Client: How does a binder cover a surface where greasy side chains lie among positively charged arginines? That is the problem at this site on a bacterial DUF4442 domain-containing protein.

The target is: MVIDARRIEALWRRLAPLPGGGRIFGWLLGRAVPYSGSIRPRVLELEPGRAVVAIRDRRRLRNHFRSLHALALANVAELAAGLAMTLALPAGTRGIPVRLEMDYLKKARGRVVADGRASPPRQVTGDTESTATAELSDEAGDVVARGVVIWQLTPREP

My starting helical minibinder is: SPEEDNAIFLSMLRTIIELGILKRRLREAAEDGDEGAEFIEAIDEELDRSMEALFDFIEAIDQ

Co-folded model of the target and the binder:
Amino acid sequence: MVIDARRIEALWRRLAPLPGGGRIFGWLLGRAVPYSGSIRPRVLELEPGRAVVAIRDRRRLRNHFRSLHALALANVAELAAGLAMTLALPAGTRGIPVRLEMDYLKKARGRVVADGRASPPRQVTGDTESTATAELSDEAGDVVARGVVIWQLTPREP
Amino acid sequence: SPEEDNAIFLSMLRTIIELGILKRRLREAAEDGDEGAEFIEAIDEELDRSMEALFDFIEAIDQ
């Protein structure tokens, strides 16, 4: 199954007004992208250039110190940043993440919210890099991690 | 009408969710990891078709 920015936006518009729509959206997205679904994301907000995604503190996501595993945090950071970027890409643009950089600032326990942001150029005429970010916060409002995702953008071939 | 479109959307969505629940139940009931694999694969194929149909429906009502 192919899932692109248009399908993502259309699905979100239909699910966002529903009770639990963000969890349903995350589950459906996990059907299309199984690795992203492994953290059971709940999408709270979604628009071009911004995606807010939550995950719960589950035993399967914990490290041996009973905090959320660094790779679970990286997963939700990349998901939030990637959704923000994907929806913001101009028509006729192809993008792929080429680098993920994570800073781990505080042990993450409990619910974590990733605030993903991206501002790609309005027009892409040749190979271009663009940056998406995610700031991850715990229930106390403290930033537990930050992600920076570098995307390689290219025009789609006719 | 928008009300009829929403009802159809919700019905299609409900079908997809029920298939997901069925798959989970069959996996939990299996005595080993491969028991019922052909039936579970059939459910996965139906999930893929149902999701594609959902997207096609959304695209149709958005025009």
């Amino acid at each position: 199954m192919v899932i692109d920015a248009r399908r993502i936006e259309a699905l979100w518009r239909r699910l966002a007004p529903l009770p639990g729509g963000g969890r349903i959206f995350g589950w459906l997205l996990g059907r299309a992208v199984p690795y992203s679904g492994s953290i059971r994301p709940r999408v709270l907000e979604l628009e071009p250039g911004r995606a807010v995604v939550a995950i719960r503190d589950r035993r399967r996501l914990r490290n041996h110190f009973r905090s959320l595993h660094a790779l679970a945090l990286a997963n939700v950071a990349e998901l939030a940043a990637g959704l923000a970027m994907t929806l913001a890409l101009p028509a006729g643009t192809r993008g792929i993440p080429v680098r993920l950089e994570m800073d781990y600032l505080k042990k993450a326990r409990g619910r974590v919210v990733a605030d993903g942001r991206a501002s790609p150029p309005r027009q892409v005429t040749g190979d271009t890099e663009s940056t998406a970010t995610a700031e991850l916060s715990d229930e106390a409002g403290d930033v537990v991690a930050r992600g920076v995702v570098i995307w390689q953008l290219t025009p789609r071939e006719p | 009408s928008p009300e009829e479109d929403n009802a159809i959307f919700l019905s299609m969505l409900r079908t997809i969710i029920e298939l997901g629940i069925l798959k989970r139940r069959l996996r939990e009931a299996a005595e080993d990891g491969d028991e019922g694999a052909e039936f579970i694969e059939a459910i996965d194929e139906e999930l893929d078709r149902s999701m594609e149909a959902l997207f096609d429906f959304i695209e149709a009502i958005d025009q």

Consultant: It has to reconcile nonpolar packing with charge. However plausible, the structures and binding effects here are computed, not measured. Residues are the binder's unless we assign them to the target.

Client: What about S11A, L22K and F55L? Only Phe55 has steady contacts, with target Met1, Ile3, Arg7 and Leu11.

Consultant: This design scores above the start and becomes the current lead. Leu55 retains target Arg7 and Leu11, and Ile58 gains target Arg14. A ring seems unnecessary at 55, though no single mutation can take credit.

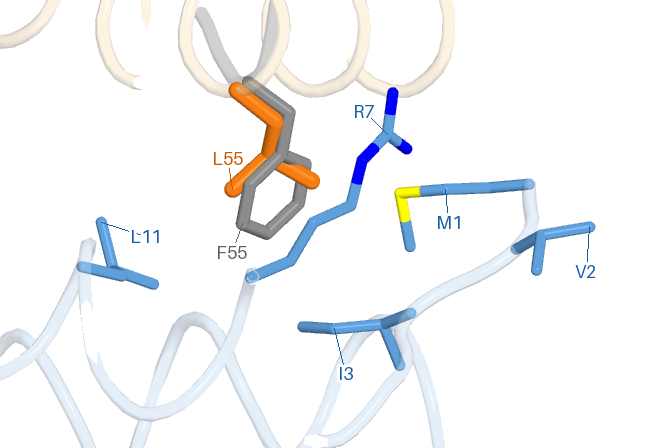
F55L near target Met1, Ile3, Arg7 and Leu11, with the old side chain gray, the new orange and target residues blue. These views use one predicted model apiece and draw its polar contacts as dashes; only those that persist from model to model count as bonds in the text.

Client: And D44S with M51I, in helix 2? Asp44 makes a salt bridge and backbone hydrogen bond with target Arg31; Met51 touches target Met1 and Leu28.

Consultant: Predicted affinity decreases sharply. No reliable binding arrangement emerges, so contacts cannot tell us why.

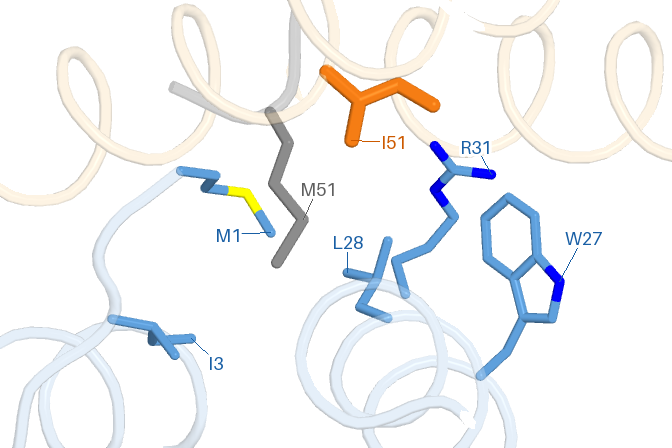
M51I overlaid on the earlier pose, near target Met1, Leu28 and Arg31.

Client: What of L26V, D44N and E52Q? Leu26 has no regular partner, while Asp44 and Glu52 pair with target Arg31 and Arg7, respectively.

Consultant: The calculation strongly disfavors them. Asn44 still hydrogen-bonds to target Arg31, but Gln52 only grazes target Val2 and Arg7. Losing both charges together may hurt, as might altered packing within the binder.

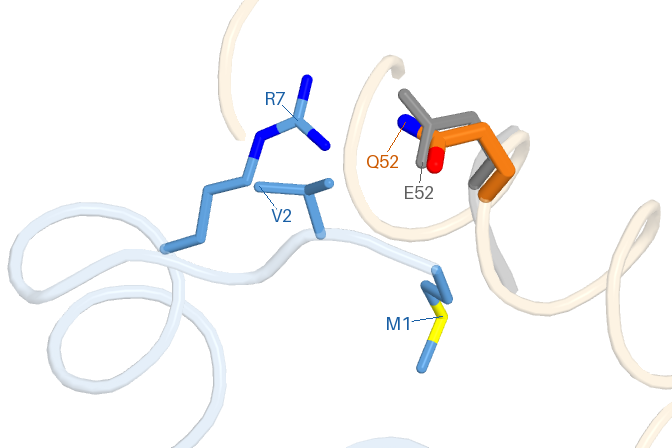
E52Q beside target Met1, Val2 and Arg7.

Client: How about S50R and E59D? Ser50 lacks steady contact; Glu59 salt-bridges to target Arg7.

Consultant: Predicted affinity increases, and both carry forward. Asp59 bridges target Arg6 and Arg7, so the shorter acid may fit that pair better. Arg50 finds no partner, but packing also shifts elsewhere, leaving the cause uncertain.

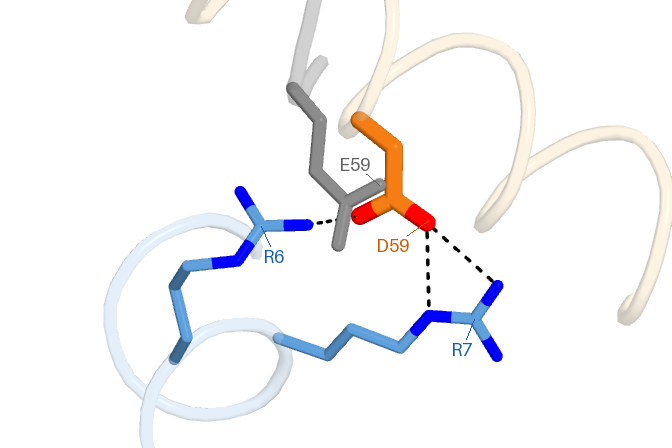
E59D with target Arg6 and Arg7.

Client: Consider E3A, L26V and D62N. Only Asp62 engages the target, pairing with its Arg13 and Arg14.

Consultant: That scores below the current lead. Asn62 merely brushes target Ala10, and Ile61 leaves target Arg14. A neutral amide probably anchors this helix end less well.

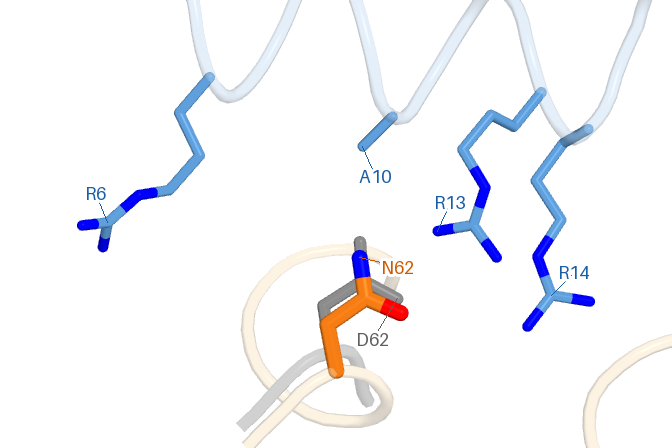
D62N near target Ala10, Arg13 and Arg14.

Client: What about D48H and M51I? Asp48 pairs with target Arg31, and Met51 rests on target Met1 and Leu28.

Consultant: The design scores far below the current lead. Its placement is uncertain, but removing an acid beside an arginine is a plausible cost.

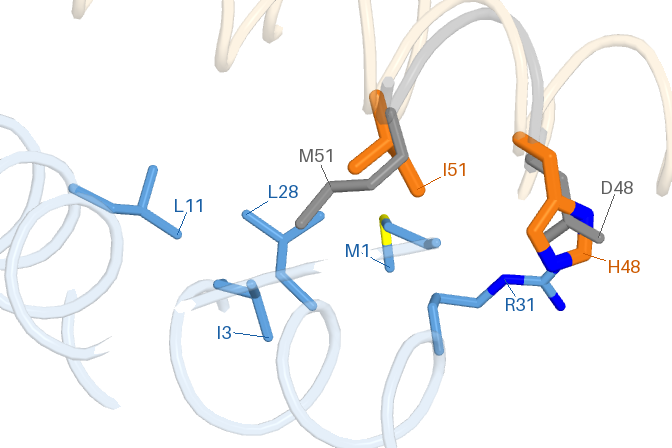
M51I and D48H near target Met1, Leu28 and Arg31.

Client: And K23L with M51I? Lys23, in helix 1, sits near target Arg31, while Met51 has those same partners.

Consultant: The calculation favors this pair, making it the current lead. Ile51 adds target Arg31 to its packing, Leu23 skims that arginine, and Leu47 gains target Trp27. Relief of charge repulsion may help, although binder Arg27 now approaches target Arg31. Isoleucine at 51 is evidently tolerable here.

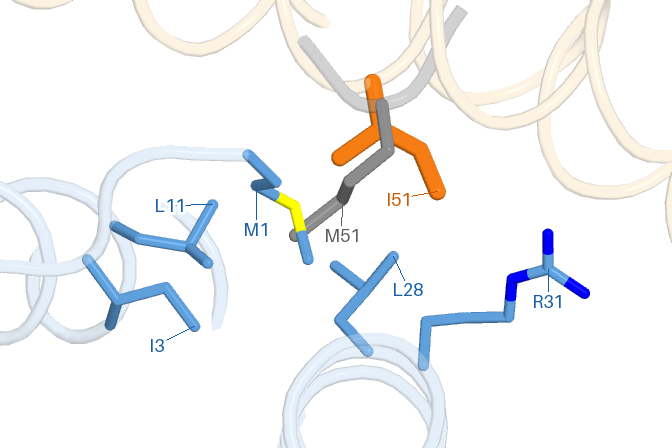
M51I among target Met1, Leu28 and Arg31.

Client: What do A7R and I61V do? Ala7 has no lasting contact; Ile61 leans on target Arg14.

Consultant: Predicted affinity is essentially unchanged, and neither is kept. Arg7 stays unengaged and Val61 hardly reaches target Arg14, suggesting that this contact matters little.

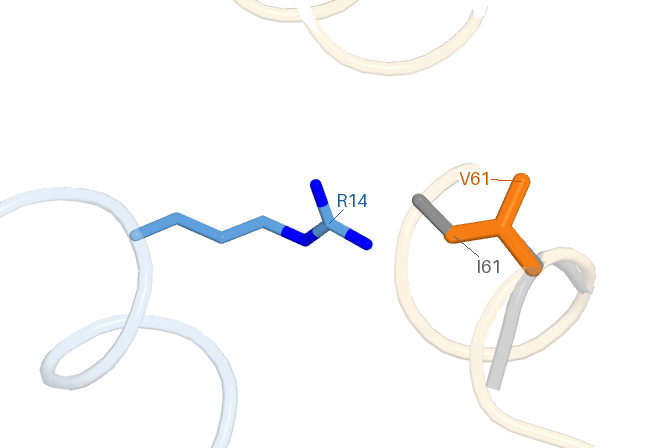
I61V beside target Arg14.

Client: How about I16V and D62Y? Ile16 touches target Trp27, and Asp62 bridges target Arg13 and Arg14.

Consultant: They are heavily disfavored by the calculation. The binder sits differently, with neither new residue in steady contact. Lost charge pairing and reduced packing could both contribute.

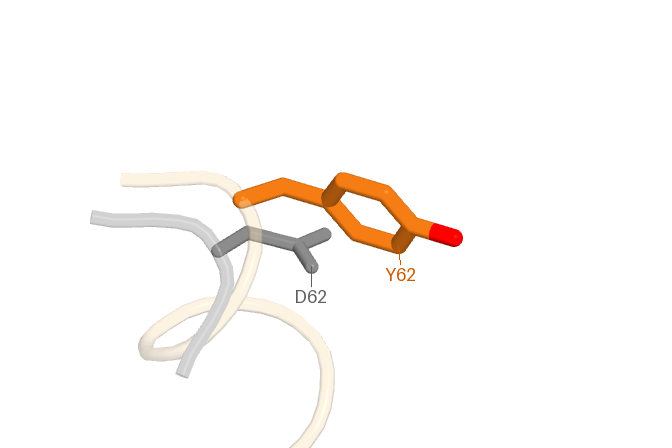
D62Y, with the old binder overlaid on the new pose.

Client: And F9V with D56H? Phe9 lies against target Leu11, Arg14 and Leu15; Asp56 pairs with target Arg7.

Consultant: There is a large decrease in predicted affinity. Val9 loses the ring's contacts, and His56 scarcely meets target Arg7. Valine is probably too short, but the missing salt bridge may matter too.

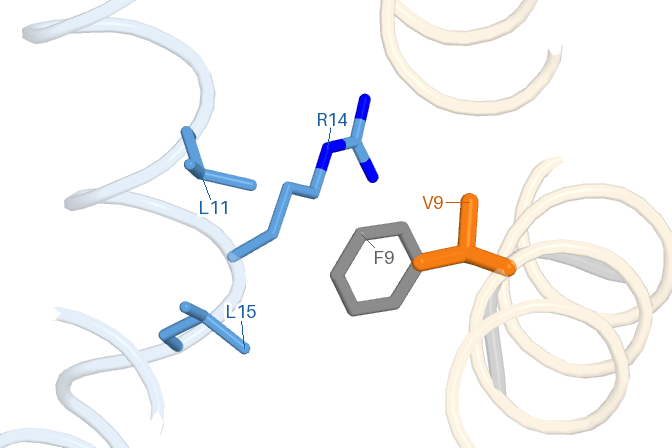
F9V near target Leu11, Arg14 and Leu15.

Client: What about F9I at that same patch, plus D59E? Asp59 currently pairs with target Arg7.

Consultant: This scores far below the current lead. Ile9 retains only target Arg14, while Glu59 preserves the salt bridge. The likely cost is losing the ring's reach to the target leucines, though the longer acid may contribute.

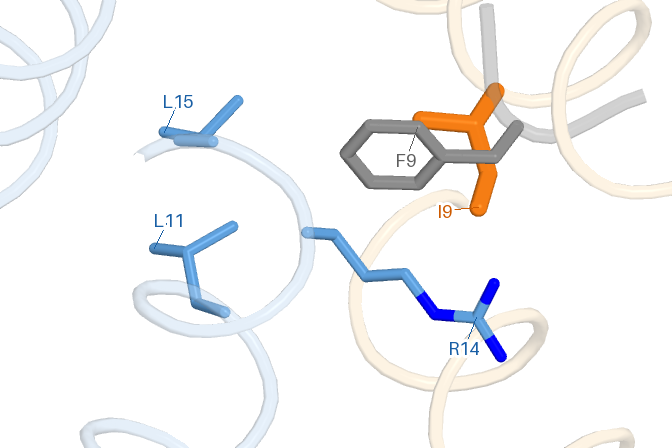
F9I near target Leu11, Arg14 and Leu15.

Client: Consider L13N and L47Y. Leu13 contacts target Leu15; Leu47 lies against target Trp27 and Arg31.

Consultant: The calculation strongly disfavors the pair. There is no dependable pose, but asparagine may be too polar for its patch, and tyrosine too bulky.

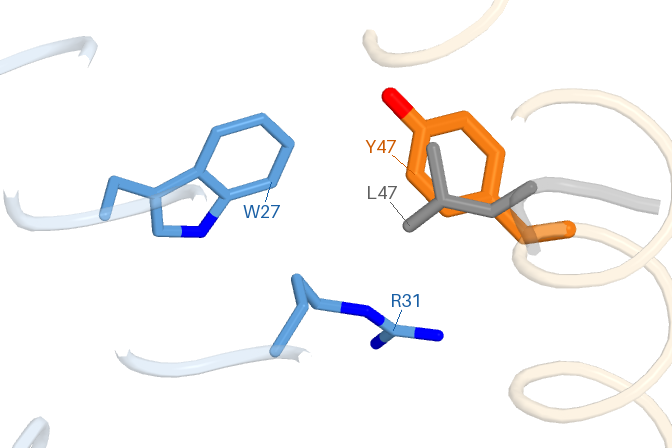
L47Y overlaid on the earlier pose, beside target Trp27 and Arg31.

Client: What of G20L and I58V? Gly20 grazes target Trp27, and Ile58 covers target Ala10 and Leu11.

Consultant: Predicted affinity decreases greatly, and the binder cannot be placed with confidence. Leucine might crowd the space glycine leaves, while valine might underfill its site.

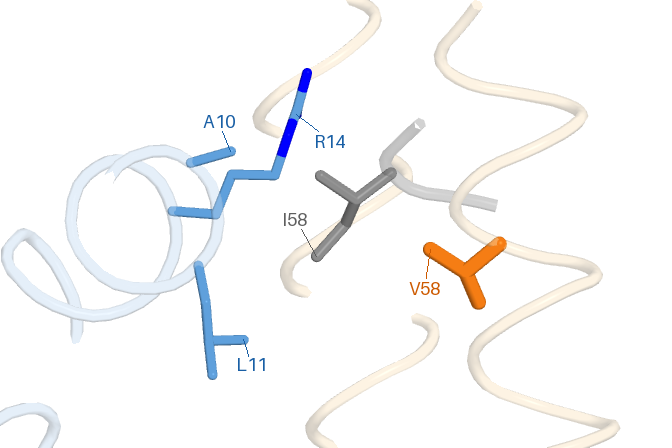
I58V overlaid on the earlier pose, near target Ala10, Leu11 and Arg14.

Client: And L47W with D62E? Leu47 meets target Trp27 and Arg31; Asp62 pairs with target Arg13 and Arg14.

Consultant: They score far below the current lead, with no trustworthy arrangement. Since glutamate preserves the charge, I suspect tryptophan's bulk, although acid length could also count.

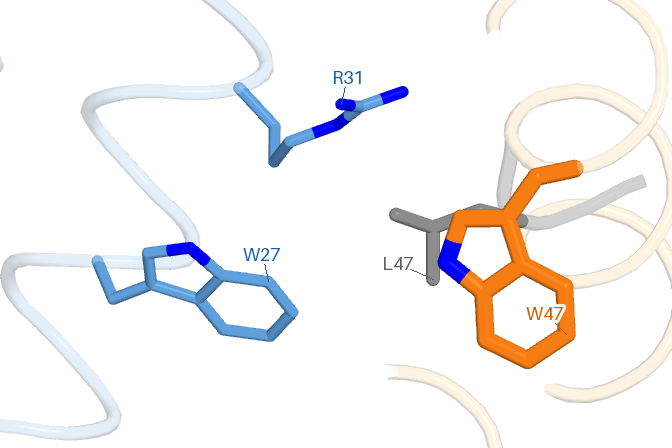
L47W overlaid on the earlier pose, beside target Trp27 and Arg31.

Client: How about F9W and I61F? Both existing residues touch target Arg14, and Phe9 also reaches target Leu11 and Leu15.

Consultant: The design is strongly disfavored by the calculation. Its geometry is unresolved; larger rings may overcrowd the space around that arginine.

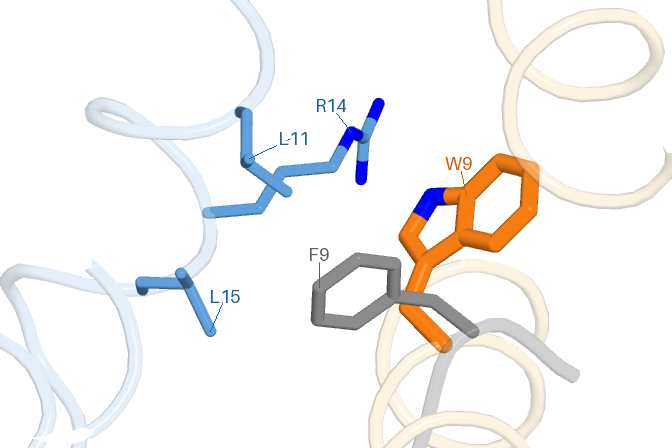
F9W overlaid on the earlier pose, near target Leu11, Arg14 and Leu15.

Client: What about M12R and I51F? Met12 lacks a steady partner; Ile51 contacts target Met1, Leu28 and Arg31.

Consultant: Predicted affinity increases, and this becomes the current lead. Phe51 keeps those contacts and reaches target Leu11, while Arg12 stays unengaged. Glu52 gains target Met1, though Ile58 loses target Ala10. The ring probably fills this nonpolar patch more completely.

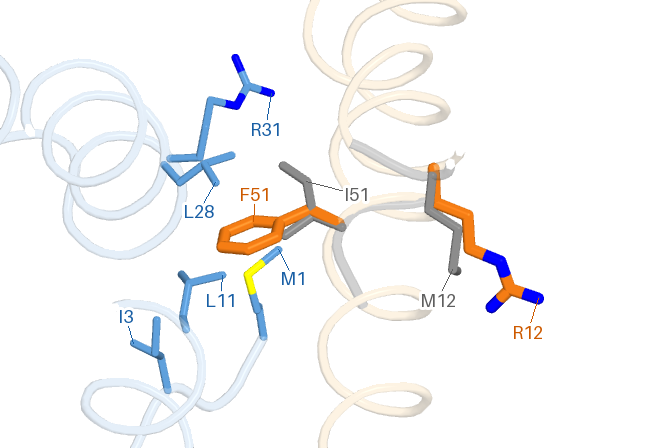
I51F and M12R, with target Met1, Leu11, Leu28 and Arg31.

Client: And D34G with F51I? Asp34 is a loop residue without steady contact, and Phe51 packs as you describe.

Consultant: That scores below the current lead. Both Ile51 and Phe9 lack contact with target Leu11. This supports a role for the ring at 51, although glycine could also loosen the loop.

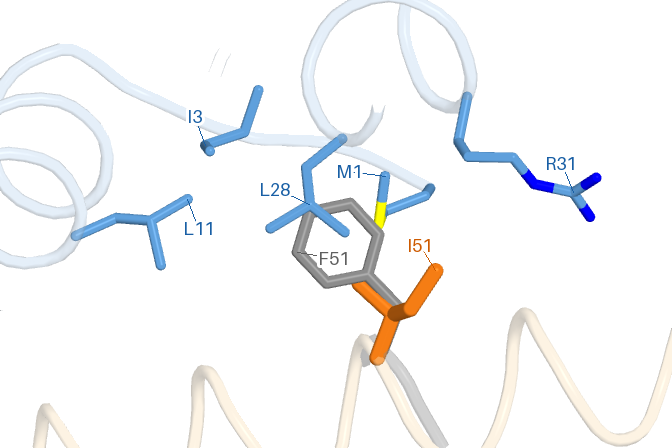
F51I among target Met1, Leu11, Leu28 and Arg31.

Client: What of A29L, D44N and L47I? Ala29 has no regular contact, Asp44 pairs with target Arg31, and Leu47 touches target Trp27 and Arg31.

Consultant: The design scores level with the current lead, which stays. Ile47 keeps the same partners, Asn44 hydrogen-bonds to target Arg31, and binder Arg27 no longer sits near that arginine. The charge at 44 seems dispensable in this setting.

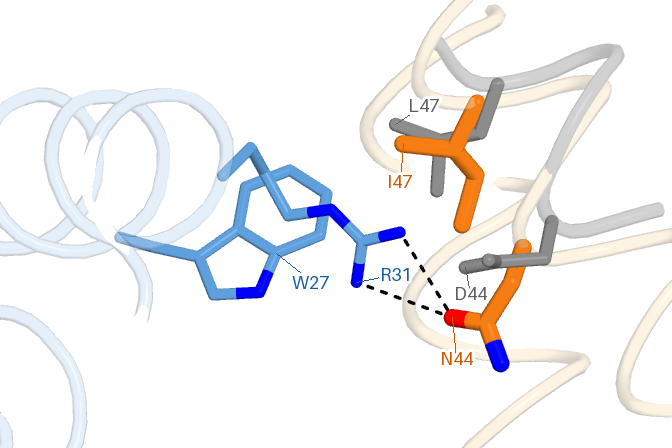
L47I and D44N beside target Trp27 and Arg31.

Client: Which design is best overall?

Consultant: The one carrying S11A, M12R, L22K, K23L, S50R, M51F, F55L and E59D. It scores far above the start, with a confidently predicted interface.

Its sequence is: SPEEDNAIFLARLRTIIELGIKLRRLREAAEDGDEGAEFIEAIDEELDRRFEALLDFIDAIDQ

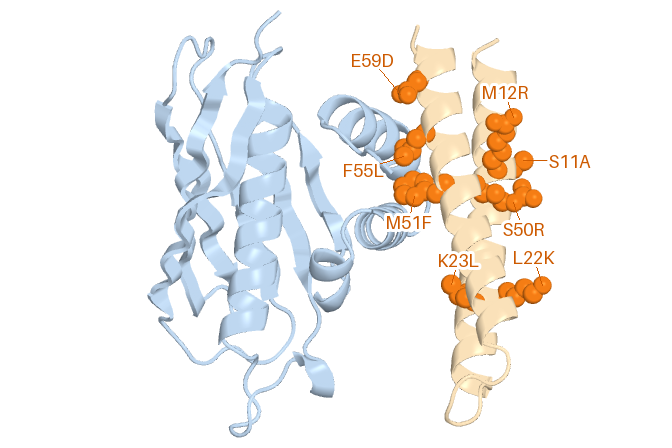
The final complex, with the target pale blue, the binder pale orange and side chains differing from the start as orange spheres.

Client: So what does this target want?

Consultant: The predictions favor fitted nonpolar packing bordered by acids. Phenylalanines at binder positions 9 and 51 both reach target Leu11. Around them, aliphatic side chains suit the site: Leu13 on target Leu15, Ile16 and Leu47 on target Trp27, Leu55 on target Met1, and Ile58 on target Leu11. Aspartates complement the arginines: Asp48 for target Arg31, Asp56 for target Arg7, Asp59 for target Arg6 and Arg7, and Asp62 for target Arg13 and Arg14. Asparagine at 44 and valine at 61 appear tolerable.

Because the mutations come in groups, individual preferences remain inferences. Still, the predictions argue against replacing Phe9, removing the charge at 48, 56 or 62, making 13 polar, adding bulk at 20 or 47, or placing positive charge near target Arg31.